The target is a DUF6461 domain-containing protein from Nonomuraea.

Target sequence: MYDLLHEQWLNVCTSFYTVWAEGLDLEETAARIGVNPDDGAVVSLSEITGGIDENPHWRDGAGIVLIGEADDDSWTVSFQVQGGDIAGGDLLARLSADGGRALSIGWNINANHRLQYAVDGDVAVSVPLHEALPHFDEHAAGLSMPDVWNEDGDFPIEEMISTGFLLAQRITGVHLDRYWLRLAHTRFVLPY

Starting minibinder sequence: PTLEEEVEQMTIEELEKLNKEWKKITLNHASRLKPKGLPIDDKQNELNDIFEIVAEELMKKRAQ

Structure prediction before any mutation:
């Protein structure tokens, strides 16, 4: 997963936030995020990160969110590549409020990395990503995190993020692959 | 020449290599501050600024 995301946009982005929301369609997810569902544009992730003509100012603080639906429509997956932080606990509480679940993973170039998980309006887990596994015993079986604070080596972003996304796949049942990530989804611009 | 002028002369492949290395350096610096409870320092801000300059030029060239 990390290598695939890196090929598309992580090589030009300072931050990355992913949110999974159970039981919502694209329109409801957009509304709870705080955007008008009618303002979306159908684009691919590579079109956003390529800095193509439509958004030369996305690095000037405007938030950009891409919302897609899982293959079975049981979850939506939202990516924010720049701007604010849609992965916050308040949003996850709103996304999960009607008996659903919401999960988020985020990181930035300043080594701020976090996993959050909400159930039925309550944020049940909010921890640094490398500390997430003990909170999900059955879903974390056989997974391990790298030593992220080893001053003798490079920060193990690739291993940490890939393990985090594997955990998310086990929690949600959503399988994100190269084909799904290359599809066009719906982009929104957030005010900041 | 300025950094902006230098990166303008680079190919996409050169910028991708530079950006990958710079991101690693920047993340490694942050990872030394965070366990010590230290805030973002001036060096971290400088590294972030350079990363953004390189990334912006890379995105401009990809759009051409």
């Amino acid at each position: 997963m990390y290598d695939l995301l890196h090929e598309q946009w992580l090589n030009v982005c300072t931050s990355f936030y992913t949110v999974w929301a159970e039981g919502l369609d694209l329109e409801e997810t957009a509304a709870r995020i705080g955007v008008n569902p009618d303002d979306g544009a159908v684009v691919s992730l590579s079109e956003i990160t390529g800095g193509i003509d439509e958004n030369p100012h996305w690095r000037d603080g405007a938030g950009i969110v891409l919302i897609g639906e899982a293959d079975d429509d049981s979850w939506t997956v939202s990516f924010q590549v720049q701007g604010g932080d849609i992965a916050g606990g308040d949003l996850l509480a709103r996304l999960s409020a009607d008996g659903g679940r919401a999960l988020s993973i985020g990181w930035n170039i300043n080594a701020n990395h976090r996993l959050q998980y909400a159930v039925d309006g309550d944020v049940a887990v909010s921890v640094p990503l490398h500390e997430a596994l003990p909170h999900f015993d059955e879903h974390a079986a056989g997974l391990s995190m790298p030593d992220v604070w080893n001053e003798d080596g490079d920060f193990p972003i690739e291993e940490m993020i890939s393990t985090g996304f594997l955990l998310a796949q086990r929690i949600t049942g959503v399988h994100l692959d190269r084909y799904w990530l290359r599809l066009a989804h719906t982009r929104f611009v957030l005010p900041y | 020449p300025t950094l902006e002028e230098e990166v303008e002369q680079m190919t996409i492949e050169e910028l991708e290599k530079l950006n990958k290395e710079w991101k690693k350096i920047t993340l490694n610096h942050a990872s030394r501050l965070k366990p010590k409870g230290l805030p973002i320092d001036d060096k971290q801000n400088e590294l972030n600024d350079i990363f953004e300059i390189v990334a912006e030029e890379l995105m401009k060239k990809r759009a051409q």

All structures and effects on binding here are computed predictions, and none has been tested experimentally.

## Variant 1

R32→L/M59→F: predicted binding deteriorates versus the parent sequence, here the starting design. Binder R32 hydrogen-bonds to the backbone of target E151 and G153, which a leucine side chain cannot do. Binder M59, in helix 3, rests against target V12, G50, G51 and W58, where a rigid ring may fit less well. The variant has no reliable modeled placement, so either mutation could be responsible. Neither is kept.

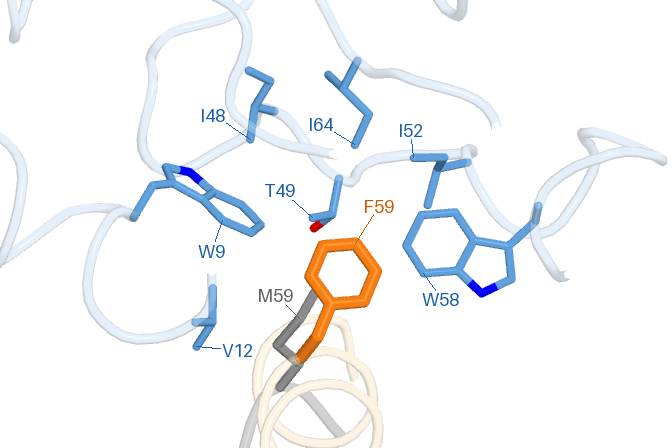
M59→F, with the old side chain in gray, the new one in orange and target residues, including V12, T49 and W58, in blue. In every panel, a dashed line is a polar contact in that particular model; the text follows the consensus of the predictions, so the two can differ.

## Variant 2

Mutant L27→F/A30→L; predicted target binding is greatly diminished. In the parent sequence, L27 of helix 2 sits among the hydrophobic target residues I109, A111, F155 and I157, and binder A30 lies against target N110. Enlarging both may crowd the helix off this surface, although the modeled complex is too uncertain to show it. The parent sequence stays.

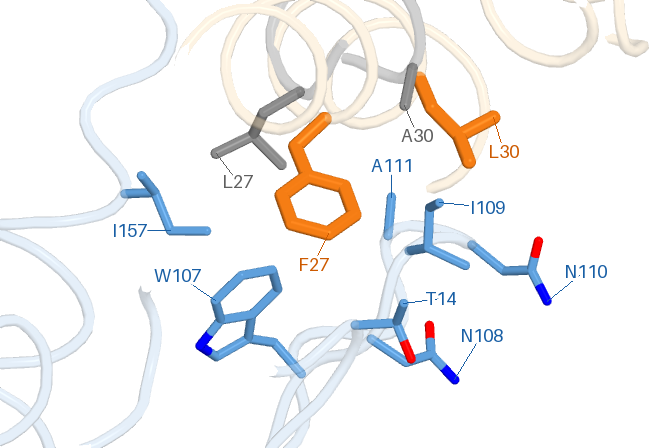
L27→F/A30→L beside target I109, N110, A111 and I157.

## Variant 3

Introduced into this binder, N28→R/F51→N is a predicted setback for binding. Binder N28 hydrogen-bonds to target D154 and the backbone of F155, while binder F51 covers target V12, C13, T14 and I109. Arginine may be too long to reproduce those bonds, and asparagine lacks the ring's broad nonpolar face. No dependable pose emerges, and the pair is dropped.

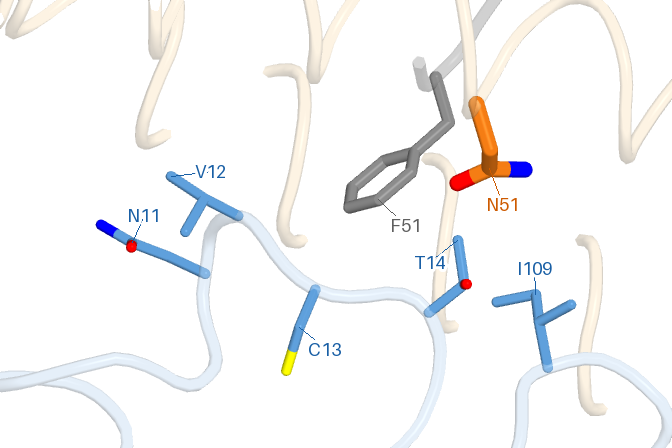
F51→N with target V12, C13, T14 and I109.

## Variant 4

L27→A/F51→L: predicted binding deteriorates sharply versus the parent sequence. Both binder positions stay nonpolar but shrink, and both originally touch target I109. The new contacts cannot be assigned with confidence, but the result suggests that size and shape matter in this region as well as hydrophobicity. L27 and F51 stay.

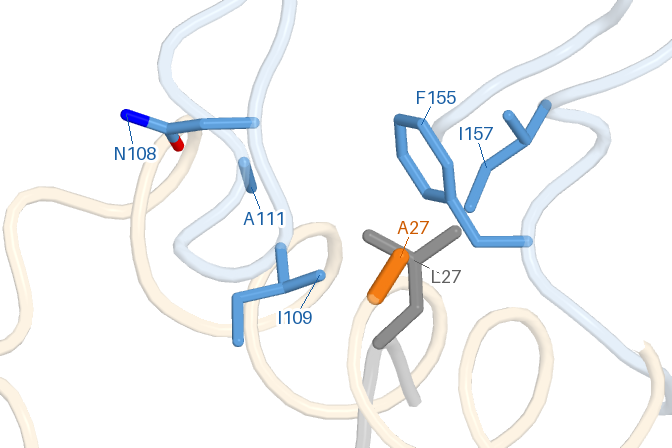
L27→A among target I109, A111, F155 and I157.

## Variant 5

Mutant N19→F/A30→T; modeled target binding is diminished. Phenylalanine cannot make the hydrogen bond from binder N19 to the backbone of target N11. Threonine adds a branch beside target N110 and is less favorable in a helix than alanine. Without a trustworthy pose, both explanations remain inferences. Neither mutation is retained.

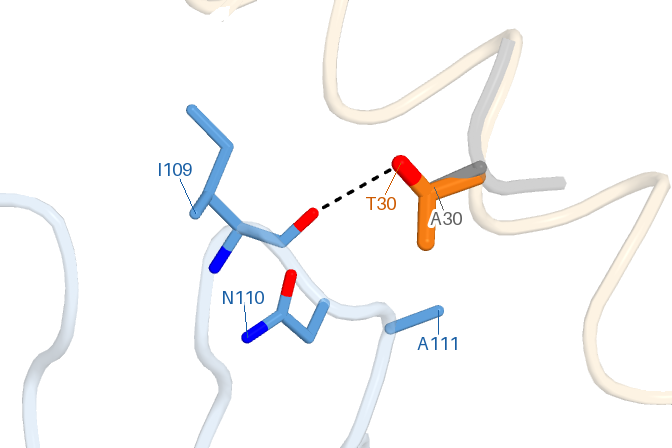
A30→T next to target I109, N110 and A111.

## Variant 6

Introduced into this binder, F51→T/L58→K is expected to set binding back. Binder F51 and L58 both contact target V12 from the same face of helix 3. A small polar residue and a charged one plausibly weaken that hydrophobic cover, though the variant's position on the target is unresolved. The parent sequence is unchanged.

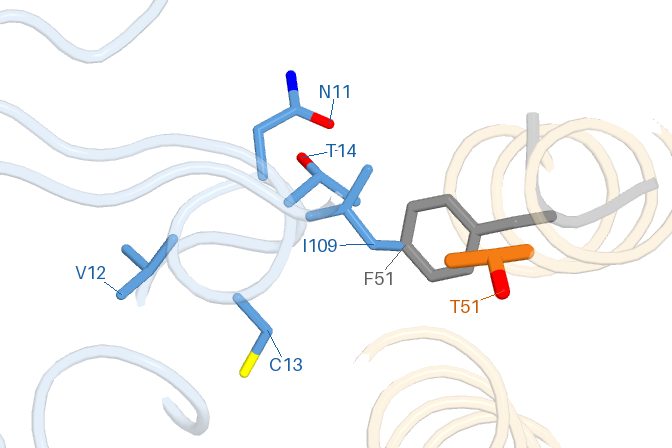
F51→T alongside target V12, C13, T14 and I109.

## Variant 7

A30→R/R32→K: computed binding deteriorates versus the parent sequence. Arginine is far larger than the alanine facing target N110. Lysine keeps the charge at binder position 32 but loses the forked guanidinium group, which may be better suited to the backbone of target E151 and G153. There is no convincing complex to check either idea against, and both mutations are discarded.

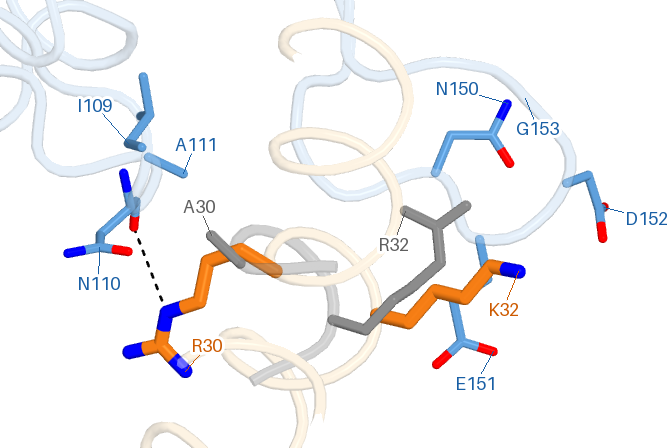
A30→R/R32→K with target N110, E151 and G153.

## Variant 8

Mutant N19→Q/F51→M; predicted target binding is strongly diminished. Both mutations look mild, yet glutamine's extra methylene could misplace the amide that bonds to the backbone of target N11. Methionine offers no flat ring to lay across target V12, C13, T14 and I109. The binder is not reliably placed, leaving the size of the loss unexplained. The parent sequence stands.

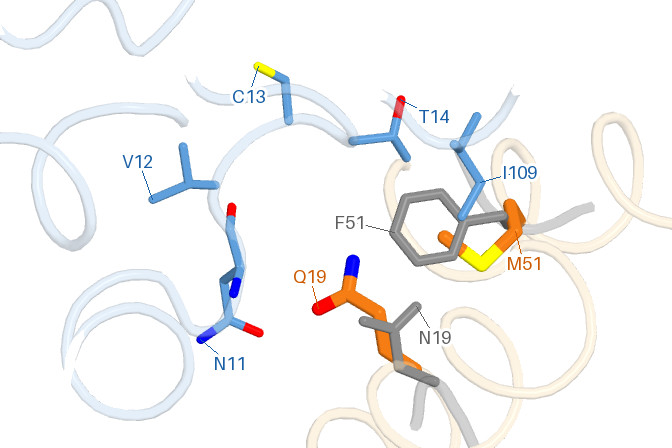
N19→Q/F51→M near target N11, V12, T14 and I109.

## Variant 9

Introduced into this binder, P35→D/A63→V is a neutral change for predicted binding. Binder D35 touches target W149 as proline did, and V63 makes firmer contact with target G50 and I52, which alanine only grazed. Binder K34 gains a hydrogen bond to the backbone of target A111 but loses its packing against W149. These shifts may offset one another, and the pair is not carried forward.

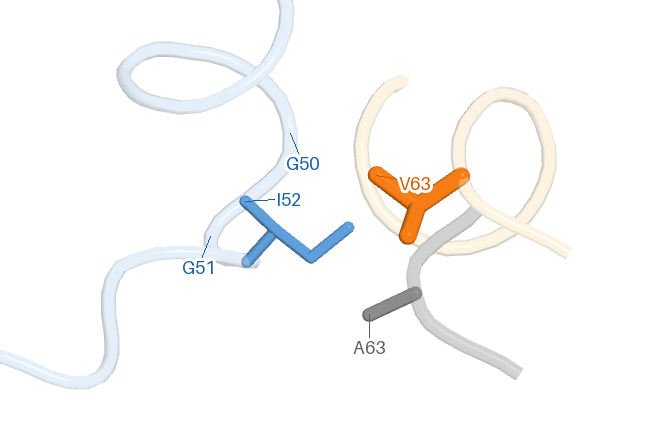
A63→V beside target G50, G51 and I52.

## Variant 10

K23→E/S31→K: predicted binding improves over the parent sequence. Binder K31 keeps serine's contacts with target W149 and F155, and adds hydrogen bonds to the N150 side chain and the backbone of N150 and G153. Lysine seems to suit this loop, offering a hydrocarbon stem to the aromatic rings and an amine to the oxygens beyond.

Binder position 23 gives up backbone bonds to target L10 and C13 and packing against W107, and now hydrogen-bonds to target Y2 and H6. Elsewhere, binder E52 gains contact with target T14, while the binder loses the K24 salt bridge to target D154, the R32 bond to target E151 and the F51 contact with target V12. Neither mutation can be credited alone, and both enter the parent sequence.

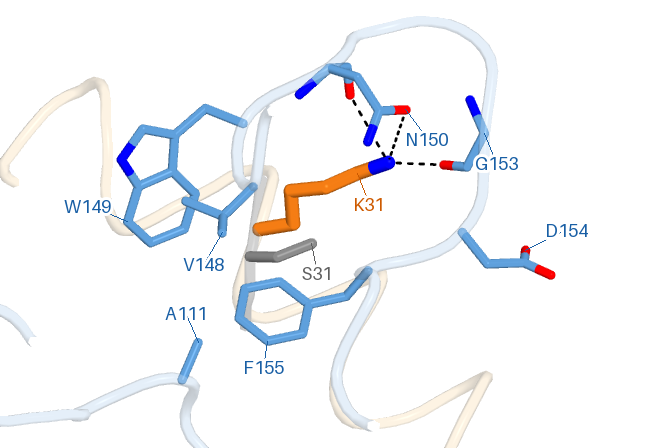
S31→K with target W149, N150, G153 and F155.

## Variant 11

Mutant T26→I/P35→M; modeled target binding is enhanced. Binder I26 still contacts target I109, now with a fully nonpolar side chain. Binder M35 extends beyond target W149 to N150 and E151, and replacing proline may also ease the end of helix 2. Binder F51 regains target V12, and binder Q44 settles against target N110. Broader packing is a likely reason for the gain, and both mutations are carried forward.

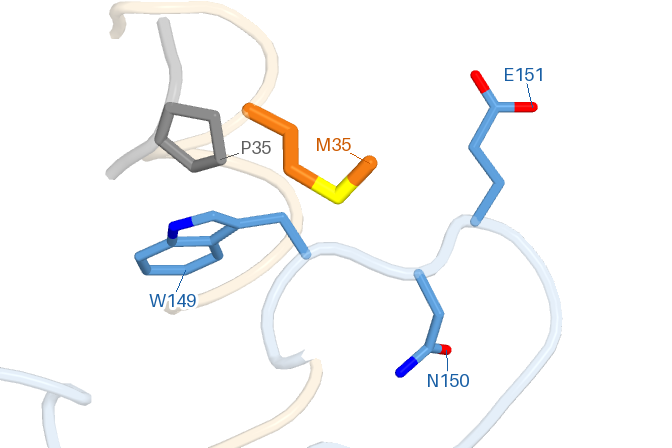
P35→M against target W149, N150 and E151.

## Variant 12

Introduced into this binder, E23→S/I26→L is predicted to be neutral for binding. Binder S23 keeps the hydrogen bond to target H6 but no longer reaches Y2 or I109, while L26 contacts target I109 as isoleucine did. Binder K20 gains a salt bridge to target D3, and binder N48 loses its bond to target N110. Both mutated positions appear to have some latitude, unless gains are masking losses. The parent sequence keeps E23 and I26.

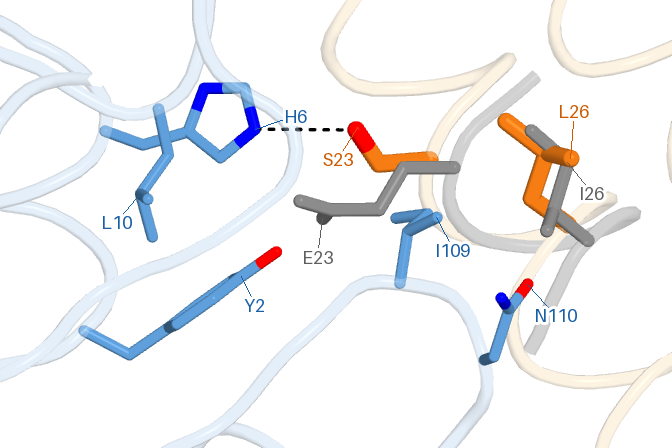
E23→S/I26→L with target Y2, H6 and I109.

## Variant 13

A30→V/F51→N: computed binding deteriorates versus the parent sequence. Binder V30 still meets target N110, but N51 only brushes target N11, giving up the ring's contacts with V12, C13, T14 and I109. Binder N19 also loses its bond to the target N11 backbone, and binder L27 loses target A111. The contacts point toward the missing ring, consistent with earlier F51 replacements, though valine may contribute. Neither mutation is kept.

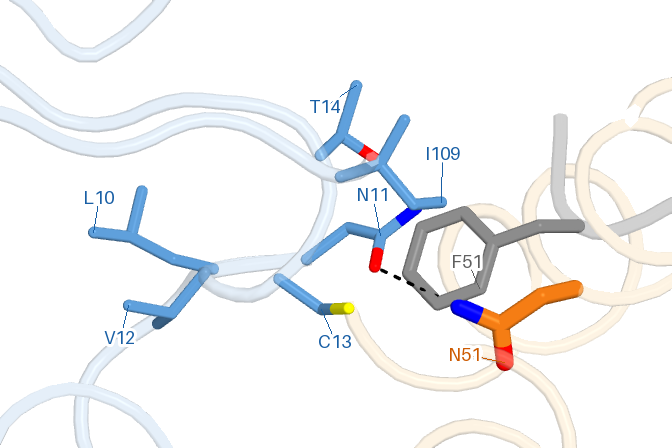
F51→N near target N11, V12, C13, T14 and I109.

## Variant 14

Mutant M35→F/N48→E; predicted target binding is greatly diminished. Phenylalanine may be too rigid to follow methionine along target W149, N150 and E151. Glutamate replaces the neutral amide bonded to target N110 with a longer, charged group that could be costly to bury. No credible pose is available to distinguish these possibilities, and the parent sequence stays.

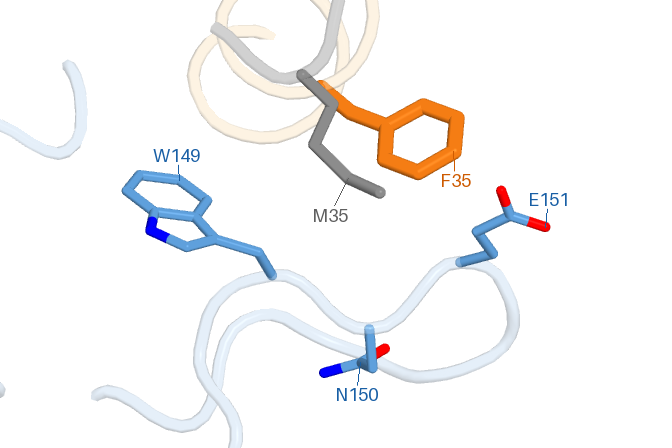
M35→F, laid onto the parent sequence's pose, with target W149, N150 and E151.

## Variant 15

Introduced into this binder, N19→R/A55→D is a setback for modeled binding. Both new side chains hydrogen-bond to target N11, but they replace the backbone bond made by binder N19 and the packing of binder A55 against target V12. The binder also loses contacts from K20 to target H6, E23 to target I109 and L27 to target A111. The new polar bonds apparently do not repay these losses, and the pair is dropped.

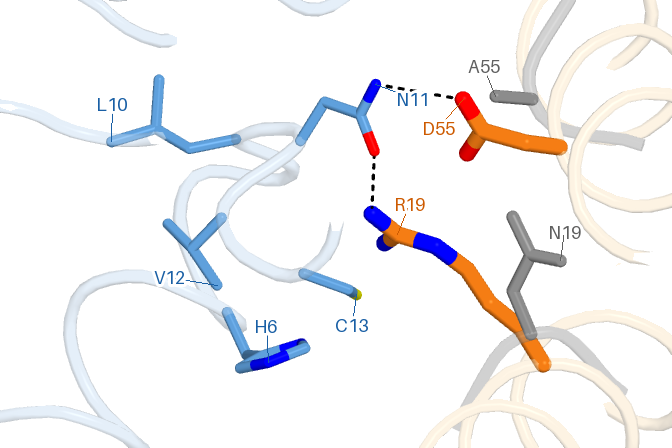
N19→R/A55→D around target L10, N11 and V12.

## Variant 16

L18→E/N48→V: predicted binding improves over the parent sequence. Binder position 18 has no persistent target contact before or after. Binder V48 gives up the hydrogen bond to target N110 and only skims T14, I109 and N110. Packing is also lost between binder E23 and target I109, and between binder Q44 and target N110.

The contacts do not explain the gain. An effect on the binder's own fold is possible, as is a lower cost of shielding valine from water. Both mutations join the parent sequence.

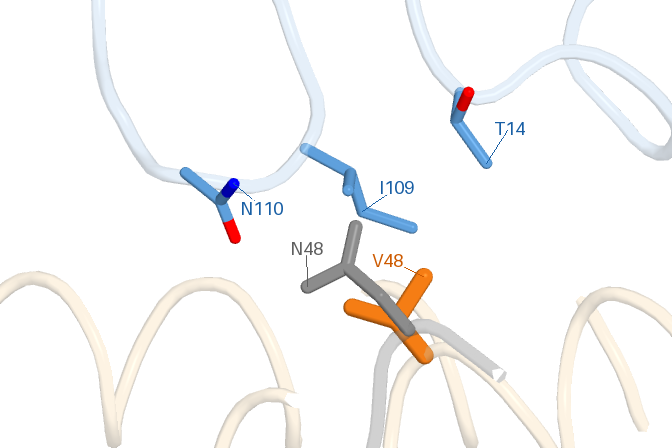
N48→V near target T14, I109 and N110.

## Variant 17

Mutant M35→Y/A55→L; computed target binding is diminished. Binder Y35 retains target W149 but not N150 or E151. The larger binder L55 meets target L10 and N11 instead of V12, and binder N19 loses its bond to the N11 backbone. Some contacts appear, including binder L58 with target L10, but the added bulk seems to disturb the existing fit. Neither mutation is retained.

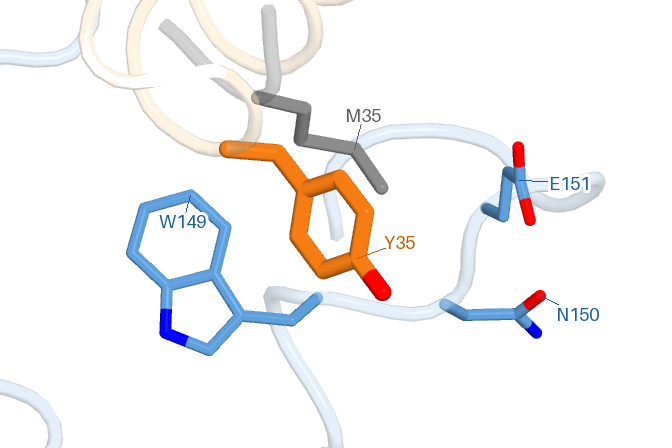
M35→Y beside target W149, N150 and E151.

## Resulting design

The best design is variant 16, which carries L18→E/K23→E/T26→I/S31→K/P35→M/N48→V and is predicted to bind far better than the starting design.

Final sequence: PTLEEEVEQMTIEELEKENKEWEKIILNHAKRLKMKGLPIDDKQNELVDIFEIVAEELMKKRAQ

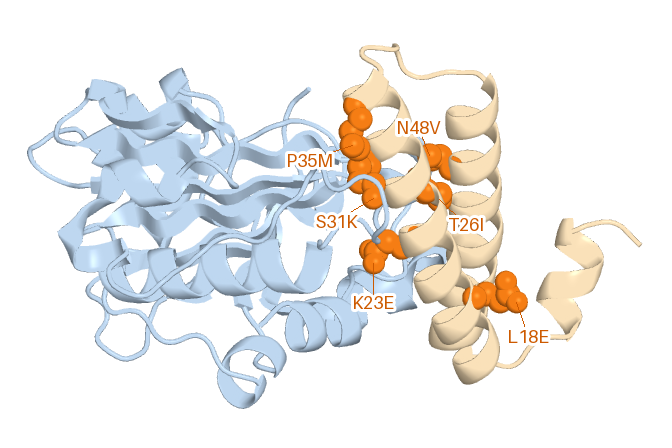
The whole final complex, with the target in pale blue, the binder in pale orange and side chains that differ from the start as orange spheres.

## What this target wants

The predictions favor a hydrophobic center built around target I109 and V12. On binder helix 2, leucine at 27 contacts target I109, A111, F155 and I157, supported by an aliphatic residue at 26. On helix 3, phenylalanine at 51 spans target N11 through T14 and I109, while binder A55, L58 and M59 surround target V12.

Along the target loop from W149 to F155, the predictions favor long, flexible binder side chains: lysine at 31 for packing and hydrogen bonds, and methionine at 35 for reach. Polar binder residues complete the modeled interface, with N19 bonding to the target N11 backbone, E23 to target Y2 and H6, and N28 to target D154 and the F155 backbone. Binder position 48 accepts valine and does not appear to need its bond to target N110.

The predictions disfavor replacing binder F51, L27 or N19, enlarging A30 or A55, placing an aromatic ring at 35, and introducing charge at 48, 55 or 58. Every mutation was modeled as part of a pair, so these preferences are inferences, strongest where the pattern repeats, as it does at F51.